# Remodelling a nanobody paratope against the glycine-rich face of a bacterial CoA-binding domain

The target was a CoA-binding domain-containing protein from Bacteria, and the binder was a nanobody. The site posed a mixed chemical problem. Target residues Phe26, Val73, Val74 and Pro75 offered nonpolar surface, while Lys25, Arg36 and Arg47 placed positive charge close by, and glycine-rich loops left backbone exposed. A binder therefore had to bury greasy side chains and answer charge within a small area.

All structures were modelled and all binding effects predicted from them; nothing was measured.

Target sequence: MDLIGHLDTPGLRIALVGATDDPGKFGAAIYRDLKRKGYRVYPVNPRRATVDGDPTYAKLGDLPEKPDWVNLVVPPTIGLAVLRECLALGLQRVWLQPGAEDAAILGFLDAHGFAYVARRCIMVESRAQ

Starting nanobody, the first reference: EVQLQASGGGFVQPGGSLRLSCAASGSISSLKFVGWFRQAPGKEREFVSAIAVDESGNSYYADSVKGRFTISRDNSKNTVYLQMNSLRAEDTATYYCAPMKLEGEPDDYDYWGQGTQVTVSS

Computed backbone of the complex, before any changes:
Amino acid sequence: MDLIGHLDTPGLRIALVGATDDPGKFGAAIYRDLKRKGYRVYPVNPRRATVDGDPTYAKLGDLPEKPDWVNLVVPPTIGLAVLRECLALGLQRVWLQPGAEDAAILGFLDAHGFAYVARRCIMVESRAQ
Amino acid sequence: EVQLQASGGGFVQPGGSLRLSCAASGSISSLKFVGWFRQAPGKEREFVSAIAVDESGNSYYADSVKGRFTISRDNSKNTVYLQMNSLRAEDTATYYCAPMKLEGEPDDYDYWGQGTQVTVSS
């Protein structure tokens, strides 16, 4: 599945791992941008009760429905643990924000047959729905 | 540690232009991303724009400034610029530059300086 080619899908569900309210972090900008564009975005952050006033989910297993893909906006050390969770849950579509990838991340994705985007910013690629 | 200093603010009429500078005390390539942020009185600090300071040079913009503001860099001068065109009253704020980070990265520093004031009024 080409994730970029599916950005126009109505009702697209995105789990944003690394959503936050710290304005100096990409996860804050991305979460607000995707919400404003009309995407169904689930904020995932085990260290926060809310993001942009919305209740968060501590982990992917807590989501009320299966997302179409998972956006990783965390460093690779955290991202690798999240990818293991993705594999266990059958969530094999991942968007890696710039800075979220390294050789281990990419090796894991390739070894387990994930469909993924890397080194592309979803804010640039997406449009208002 | 690389320190970032914003400058170049001023008074400008609506529709006018202004260029802000973000000067680094050392090599900006060690930071990976540099962002511009702004804070109007009584409001939360908000994201304006960011640029990758590595080879990619990719830039990102908040929707409210897209098409009016252009972020750029000059690595030889360790400086990031924000060209602000078609300025509006709602762009009035103190503008800051700081490293952009990912959630969960170690945050050893407070990067928020004094900022530079931009005032758009007739």

In the starting model, the third CDR (CDR3) supplied most contacts. Binder Met100, Leu102 and Glu103 reached the target's loops, and framework residues Phe37, Phe47, Tyr60 and Trp112 lay around them. Each mutant below was compared with the reference current at that point.

## 1. A50L, L102A, E103S

Three binder positions were mutated. Ala50, in CDR2, touched target Phe26. Leu102 lay against Phe26, Val73, Val74, Pro75 and Gly99. Glu103 contacted Gly18, Thr20 and Lys25, with hydrogen bonds to Thr20 and Asn45 and a salt bridge to Lys25. The affinity of the A50L, L102A, E103S mutant was estimated to be far lower than that of the reference, which was retained. The model gave no reliable placement for the mutant, so its contacts could not be read. Loss of the negative charge facing Lys25 may have contributed, but the three effects could not be separated.

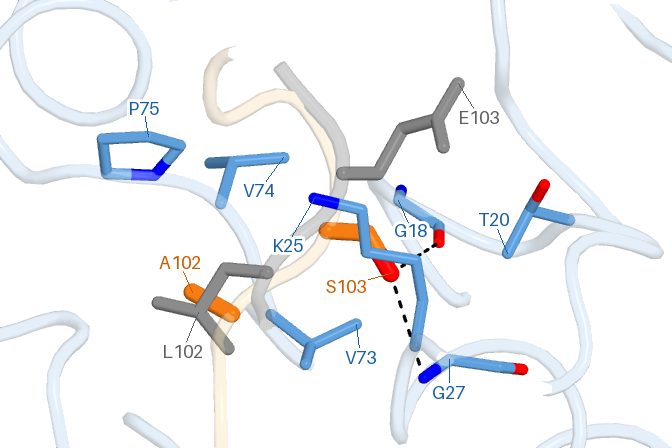
Close-up of L102A and E103S, with the old side chains in gray, the new ones in orange and target residues, including Lys25, Val73, Val74 and Pro75, in blue. Each close-up shows one of several predicted models, with close polar atoms joined by dashes; some don't hold up in repeat predictions, and the text doesn't count them.

## 2. M100Y

Met100 of CDR3 rested on target residues Gly24, Lys25 and Phe26. M100Y was predicted to be a loss for binding, and the reference stood. Tyr100 kept all three contacts and binder Lys101 now touched Lys25, but Ala50 lost Phe26. The larger, more polar side chain was perhaps less well accommodated, although the contacts alone hardly explained the result.

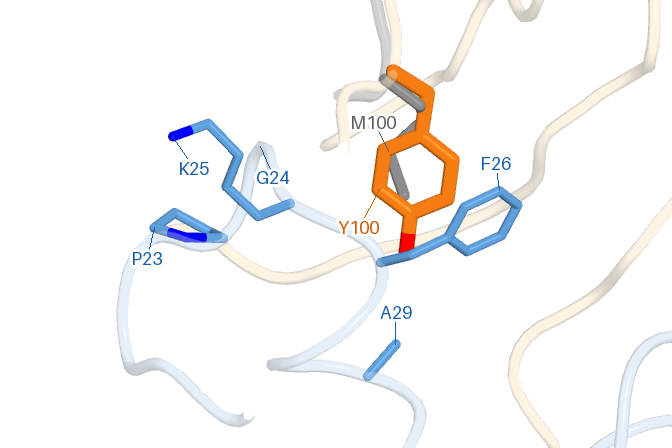
Close-up of M100Y beside target residues Gly24, Lys25 and Phe26.

## 3. A52S

Ala52, in CDR2, had no lasting contact with the target. With A52S assessed, the binder was predicted to perform like the reference, which was kept. Ser52 also made no lasting contact. Elsewhere, binder Asp107 no longer sat near the like-charged target Asp22. A small change away from the interface probably had little to alter.

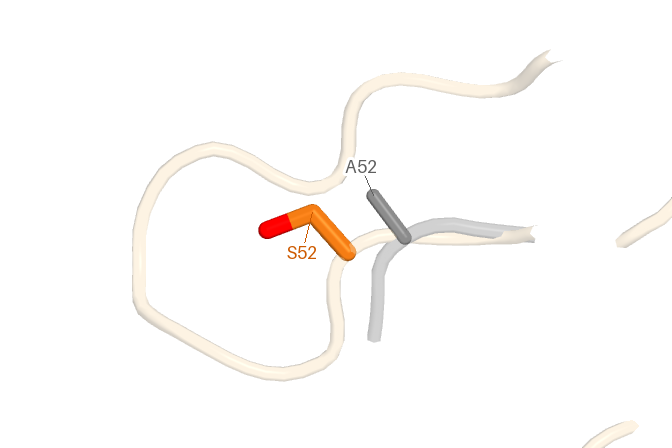
Close-up of A52S, where no target residue is close enough to be drawn.

## 4. K32T, M100T, K101W

Lys32, in CDR1, made no lasting contact. Met100 covered target Gly24, Lys25 and Phe26, while Lys101 formed backbone-to-backbone hydrogen bonds with Gly24 and Phe26. Put simply, K32T, M100T and K101W together were predicted to make the binder stick to the target much less tightly, and the reference was unchanged. No trustworthy pose was obtained. Threonine is smaller than methionine and may have covered Phe26 poorly, but the combination hid each mutation's share.

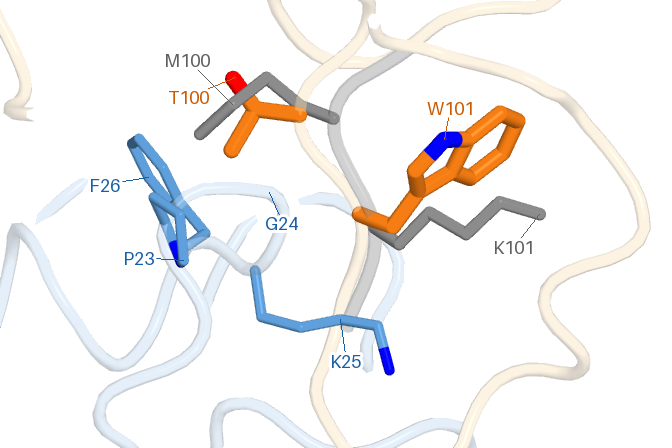
Close-up of M100T and K101W near target residues Pro23, Gly24, Lys25 and Phe26.

## 5. P106L

Pro106 lay in CDR3 without a lasting target contact of its own. When introduced into this binder, P106L was predicted to improve binding to the target, and the mutant became the reference. Leu106 made no lasting contact either. Met100 lost its contact with target Gly24, and Asp107 moved out of range of Asp22. Since A52S had also removed that like-charge approach without benefit, the contacts did not explain the gain.

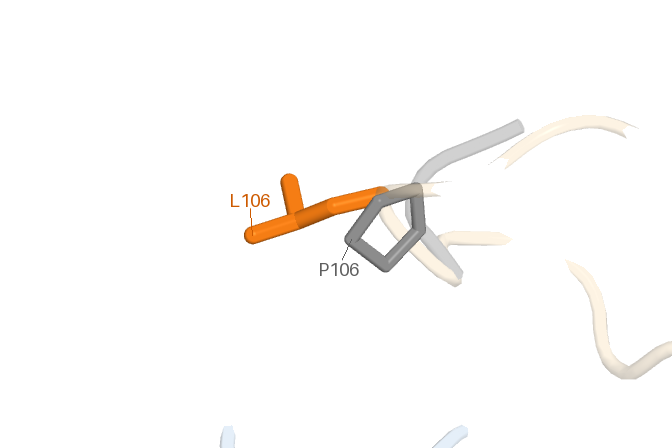
Close-up of P106L, where no target residue is close enough to be drawn.

## 6. K101L

In the P106L reference, Lys101 held target Gly24 and Phe26 through backbone-to-backbone hydrogen bonds. Per the model, K101L probably boosted affinity for the target, and it was carried forward with P106L as the new reference. Leu101 kept the backbone bonds and its side chain lay on Lys25. The backbone of Glu105 gained a hydrogen bond to Lys25, and Asp107 gained salt bridges to Lys25 and Arg47. Removing a positive charge beside target Lys25 probably eased repulsion.

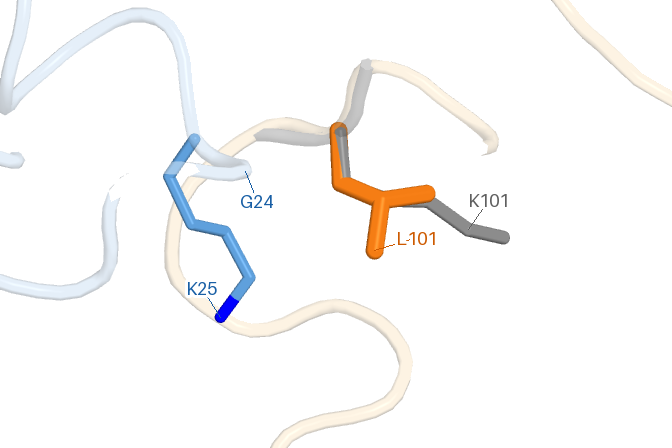
Close-up of K101L beside target residues Gly24 and Lys25.

## 7. L101V, E103D, Y111D

Leu101 combined its backbone bonds with contact to target Lys25. Glu103 touched Gly18 and Thr20, hydrogen-bonded to Thr20 and Asn45, and now bridged both Lys25 and Arg47. Tyr111 lay on Gly24 and hydrogen-bonded to Asp22. The affinity of the L101V, E103D, Y111D mutant was estimated to be far lower than that of the reference, which remained in place. Val101 preserved its predecessor's contacts. Asp103 kept the salt bridges and the Asn45 bond but lost Thr20, and Asp111 made no lasting contact. Also lost were Arg45 on Pro23, the Glu105 backbone bond and the Asp107 bridge to Lys25. A new negative charge at position 111, near target Asp22, may have been unfavorable, though the mutations were not tested apart.

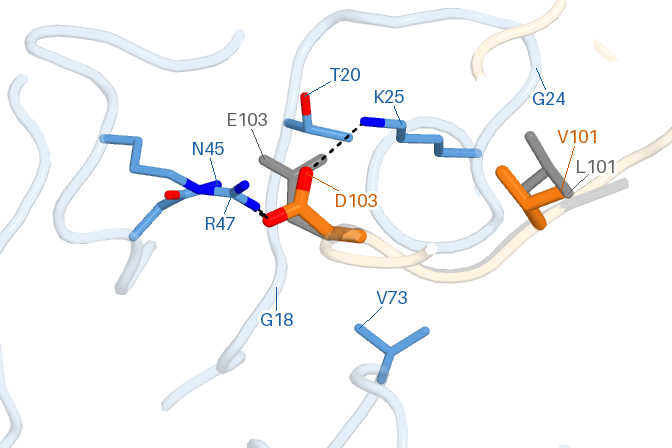
Close-up of L101V and E103D near target residues Thr20, Lys25, Asn45 and Arg47.

## 8. F33Y, L102S, Y111K

Phe33, in CDR1, touched target Phe26, Pro98 and Gly99. Leu102 covered Val73, Val74, Pro75 and Ala100, and Tyr111 contacted Asp22 and Gly24. F33Y, L102S and Y111K together were predicted to be a large loss for binding, so the reference did not change. Tyr33 kept Phe26 and Pro98, Ser102 retained only Val74, and Lys111 had no lasting contact. New touches by binder Lys32, Tyr60 and Asp63 accompanied losses at Ala50, Tyr60 and the Glu105 backbone. Small, polar serine was probably a poor match for the nonpolar patch, but its effect was not isolated.

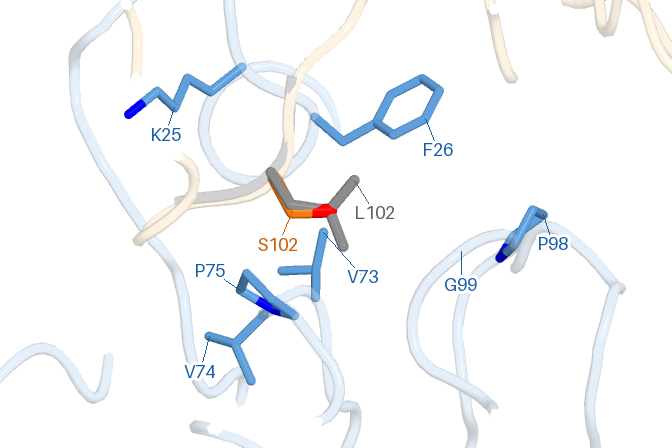
Close-up of L102S near target residues Val73, Val74 and Pro75.

## 9. V53M

Val53, in CDR2, had no lasting target contact. With V53M assessed, the binder was predicted to perform like the reference, which was kept. Met53 was equally uninvolved, and no other contact changed, in keeping with a position outside the interface.

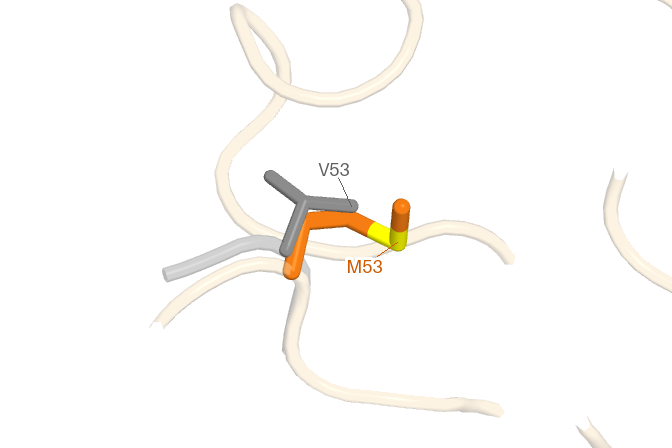
Close-up of V53M, where no target residue is close enough to be drawn.

## 10. L102F

Leu102 again lay on target Val73, Val74, Pro75 and Ala100. Put simply, L102F was predicted to make the binder stick to the target just as before, and the reference stayed. Phe102 kept those contacts and added Phe26 and Gly99, while binder Phe33 lost Gly99. Both side chains are large and nonpolar, which probably made them interchangeable here.

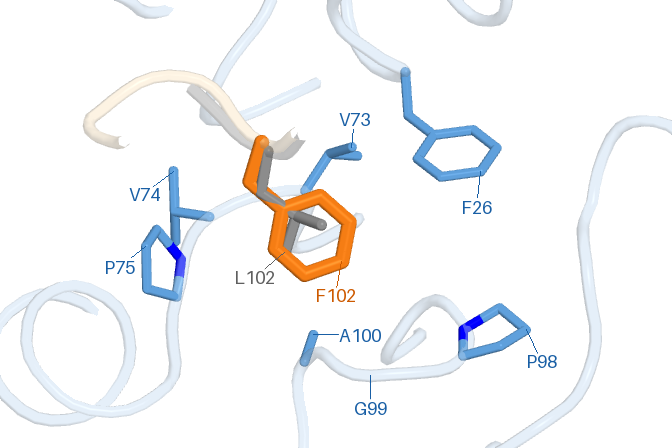
Close-up of L102F near target residues Phe26, Val73, Val74, Pro75 and Ala100.

## 11. L101P

Leu101 paired with target Gly24 and Phe26 through its backbone and touched Lys25 with its side chain. When introduced into this binder, L101P was predicted to impair binding to the target severely, and it was not carried forward. Pro101 still touched Lys25, but the backbone hydrogen bonds were gone, as was the contact of Phe33 with Gly99. Proline lacks a backbone N–H, which probably prevented the original pairing.

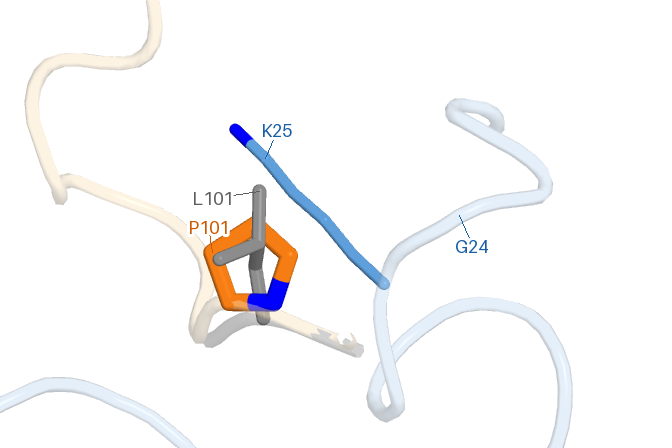
Close-up of L101P beside target residues Gly24 and Lys25.

## 12. L102Q

This mutation replaced Leu102, on the patch of target Val73, Val74, Pro75 and Ala100, with a polar residue. Per the model, L102Q probably lowered affinity for the target, and the reference was retained. Gln102 kept the first three contacts but lost Ala100; Phe33 lost Gly99 and Tyr60 lost Pro98. An uncharged but polar side chain probably suited this nonpolar surface less well than leucine.

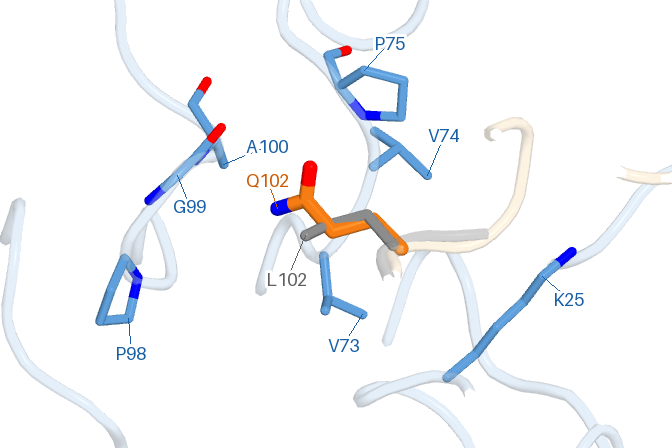
Close-up of L102Q near target residues Val73, Val74, Pro75 and Ala100.

## 13. L101G

Here the side chain of Leu101, which touched target Lys25, was removed altogether. The affinity of the L101G mutant was estimated to be close to that of the reference, which was kept. Gly101 preserved the backbone bonds with Gly24 and Phe26. The side-chain contact disappeared, as did the salt bridges from Glu103 and Asp107 to Lys25 and the touch of Phe33 on Gly99. The retained backbone pairing probably mattered more than the leucine side chain.

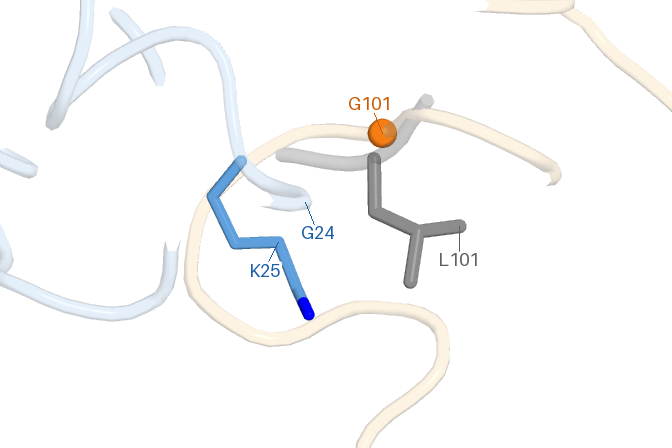
Close-up of L101G beside target residues Gly24 and Lys25.

## 14. G104F

Gly104, in CDR3, only grazed target Lys25, Arg47 and Ile78. G104F was predicted to be a loss for binding, and the reference stood. Phe104 spread over Asn45, Pro46, Arg47, Val74 and Ile78, while Tyr111 lost Gly24. The added contacts did not explain the decline; a bulky ring may have crowded a place previously occupied by glycine.

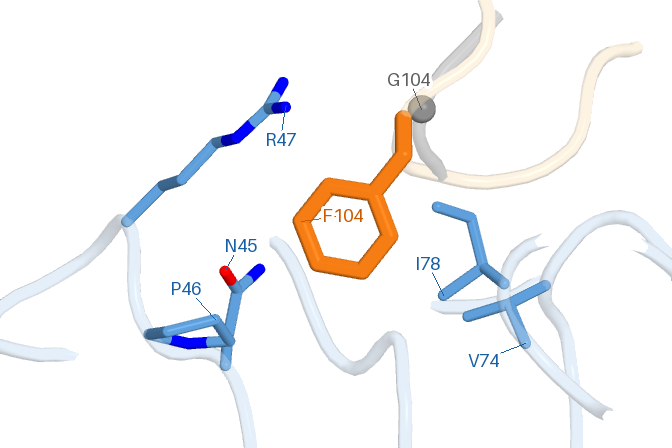
Close-up of G104F near target residues Asn45, Pro46, Arg47, Val74 and Ile78.

## 15. F33N, V53M, Y111F

Phe33 touched target Phe26, Pro98 and Gly99, Val53 was uninvolved, and Tyr111 contacted Asp22 and Gly24. With F33N, V53M and Y111F assessed together, the binder was predicted to outperform the reference, and all three were carried forward. Asn33 kept only Phe26, while Met53 and Phe111 made no lasting contact. Tyr60 gained Val124 but lost Pro98; the Ala50 contact with Phe26 and the Glu105 backbone bond to Lys25 also vanished. V53M had been neutral alone, so the gain probably involved position 33, position 111 or the combination. The mostly reduced contacts did not explain it.

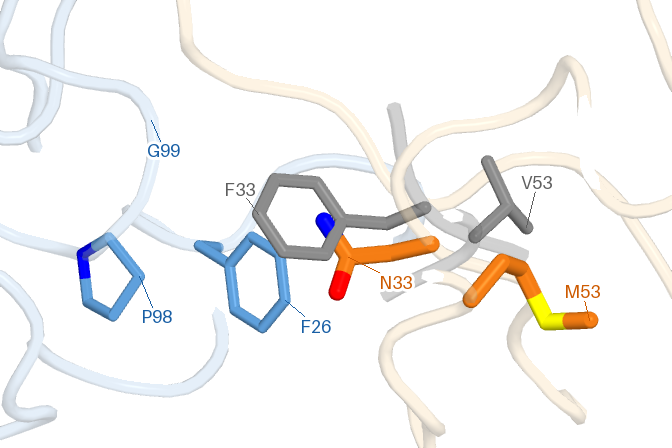
Close-up of F33N and V53M near target residues Phe26, Pro98 and Gly99.

## 16. N58Q, L102G, D107L

Asn58, in CDR2, skimmed target Arg119. Leu102 covered Phe26, Val73, Val74, Pro75, Gly99 and Ala100, and Asp107 formed salt bridges with Lys25 and Arg47. Put simply, N58Q, L102G and D107L together were predicted to make the binder stick to the target far less tightly, leaving the reference in place. No dependable pose emerged. Loss of nonpolar cover at 102 and of negative charge at 107 could both have contributed.

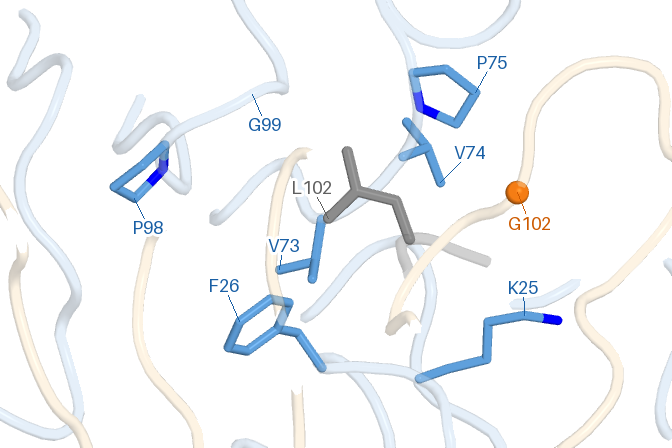
Close-up of L102G, with the mutant laid onto the earlier design's pose near target residues Phe26, Val73, Val74 and Pro75.

## 17. E103G

Glu103 touched target Gly18 and Thr20, hydrogen-bonded to Thr20 and Asn45, and bridged Lys25 and Arg47. When introduced into this binder, E103G was predicted to impair binding to the target strongly, and the reference was retained. Gly103 had only backbone-to-backbone hydrogen bonding with Val73. Ala50 regained Phe26 and Asp63 touched Arg36, but Arg45 lost Pro23, Leu102 lost Phe26 and Asp107 lost its bridge to Arg47. The missing negative charge between two basic residues was the likeliest cause.

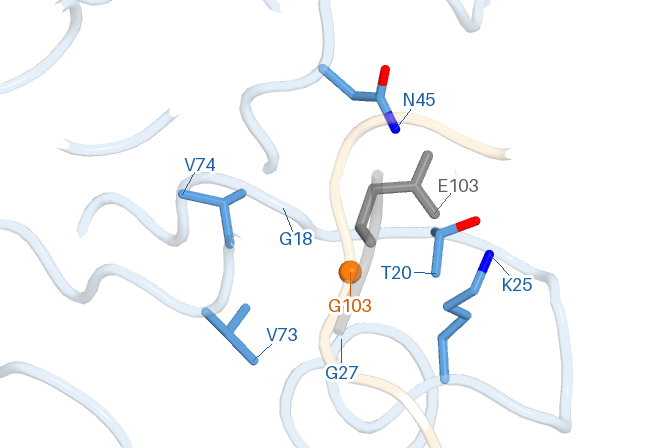
Close-up of E103G near target residues Thr20, Lys25, Asn45 and Val73.

## 18. M100E, L102W, E103L

Met100 lay on target Gly24, Lys25 and Phe26, Leu102 on the nonpolar patch around Val73 to Pro75, and Glu103 between Lys25 and Arg47. Per the model, M100E, L102W and E103L together probably lowered affinity for the target greatly, and the reference was unchanged. The mutant could not be placed with confidence. Leucine at 103 cannot form the salt bridges, a plausible contributor given E103G, but the other two effects remained unresolved.

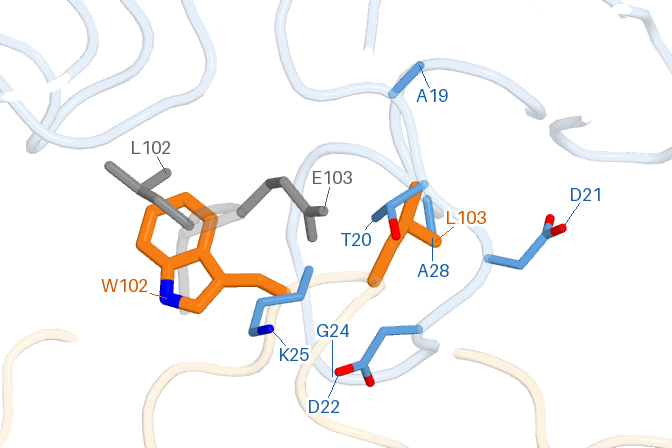
Close-up of L102W and E103L, with the mutant laid onto the earlier design's pose near target residues Thr20, Asp22, Gly24 and Lys25.

## The final design and what the site favors

The best design was the mutant from section 15, carrying F33N, V53M, K101L, P106L and Y111F. Its predicted affinity was far higher than that of the starting nanobody.

Final nanobody: EVQLQASGGGFVQPGGSLRLSCAASGSISSLKNVGWFRQAPGKEREFVSAIAMDESGNSYYADSVKGRFTISRDNSKNTVYLQMNSLRAEDTATYYCAPMLLEGELDDYDFWGQGTQVTVSS

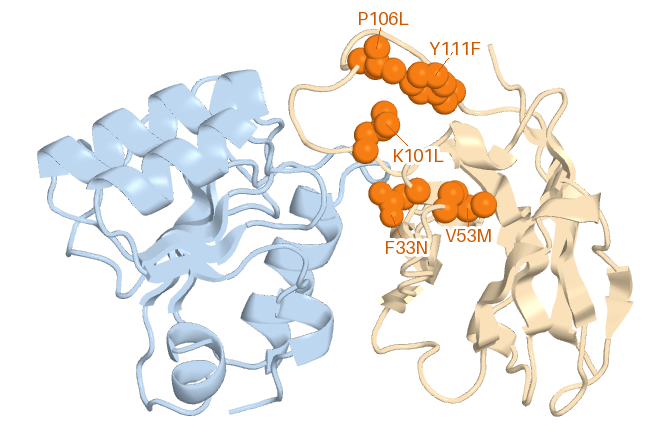
The whole final complex, with the target in pale blue, the binder in pale orange and the side chains that differ from the start as orange spheres.

The predictions favored a CDR3 that joined negative charge to a nonpolar anchor. Binder position 103 called for glutamate, facing target Lys25 and Arg47 with Thr20 and Asn45 nearby; glycine alone was strongly unfavorable, and every combination altering this residue also fared far worse. Asp107 supplied a second acid for the same basic pair, though its importance was tested only in combination.

Position 102 favored a large nonpolar side chain over Val73, Val74 and Pro75. Leucine and phenylalanine were equivalent and glutamine was worse; alanine, serine, glycine and tryptophan appeared only in failing combinations. At position 101, backbone pairing with Gly24 and Phe26 was the feature to protect. Leucine improved on lysine, glycine matched leucine, and proline was to be avoided.

Methionine was preferred to tyrosine at position 100, and glycine to phenylalanine at 104. Leucine at 106 helped for reasons the contacts did not show. Asparagine at 33 and phenylalanine at 111 were favored only as part of a joint change, so neither should be treated as a proven gain alone. Positions 52 and 53 tolerated the small changes tried. Overall, the predictions favored keeping the acids, the greasy anchor and the backbone pairing intact, and not equating more contacts with better binding.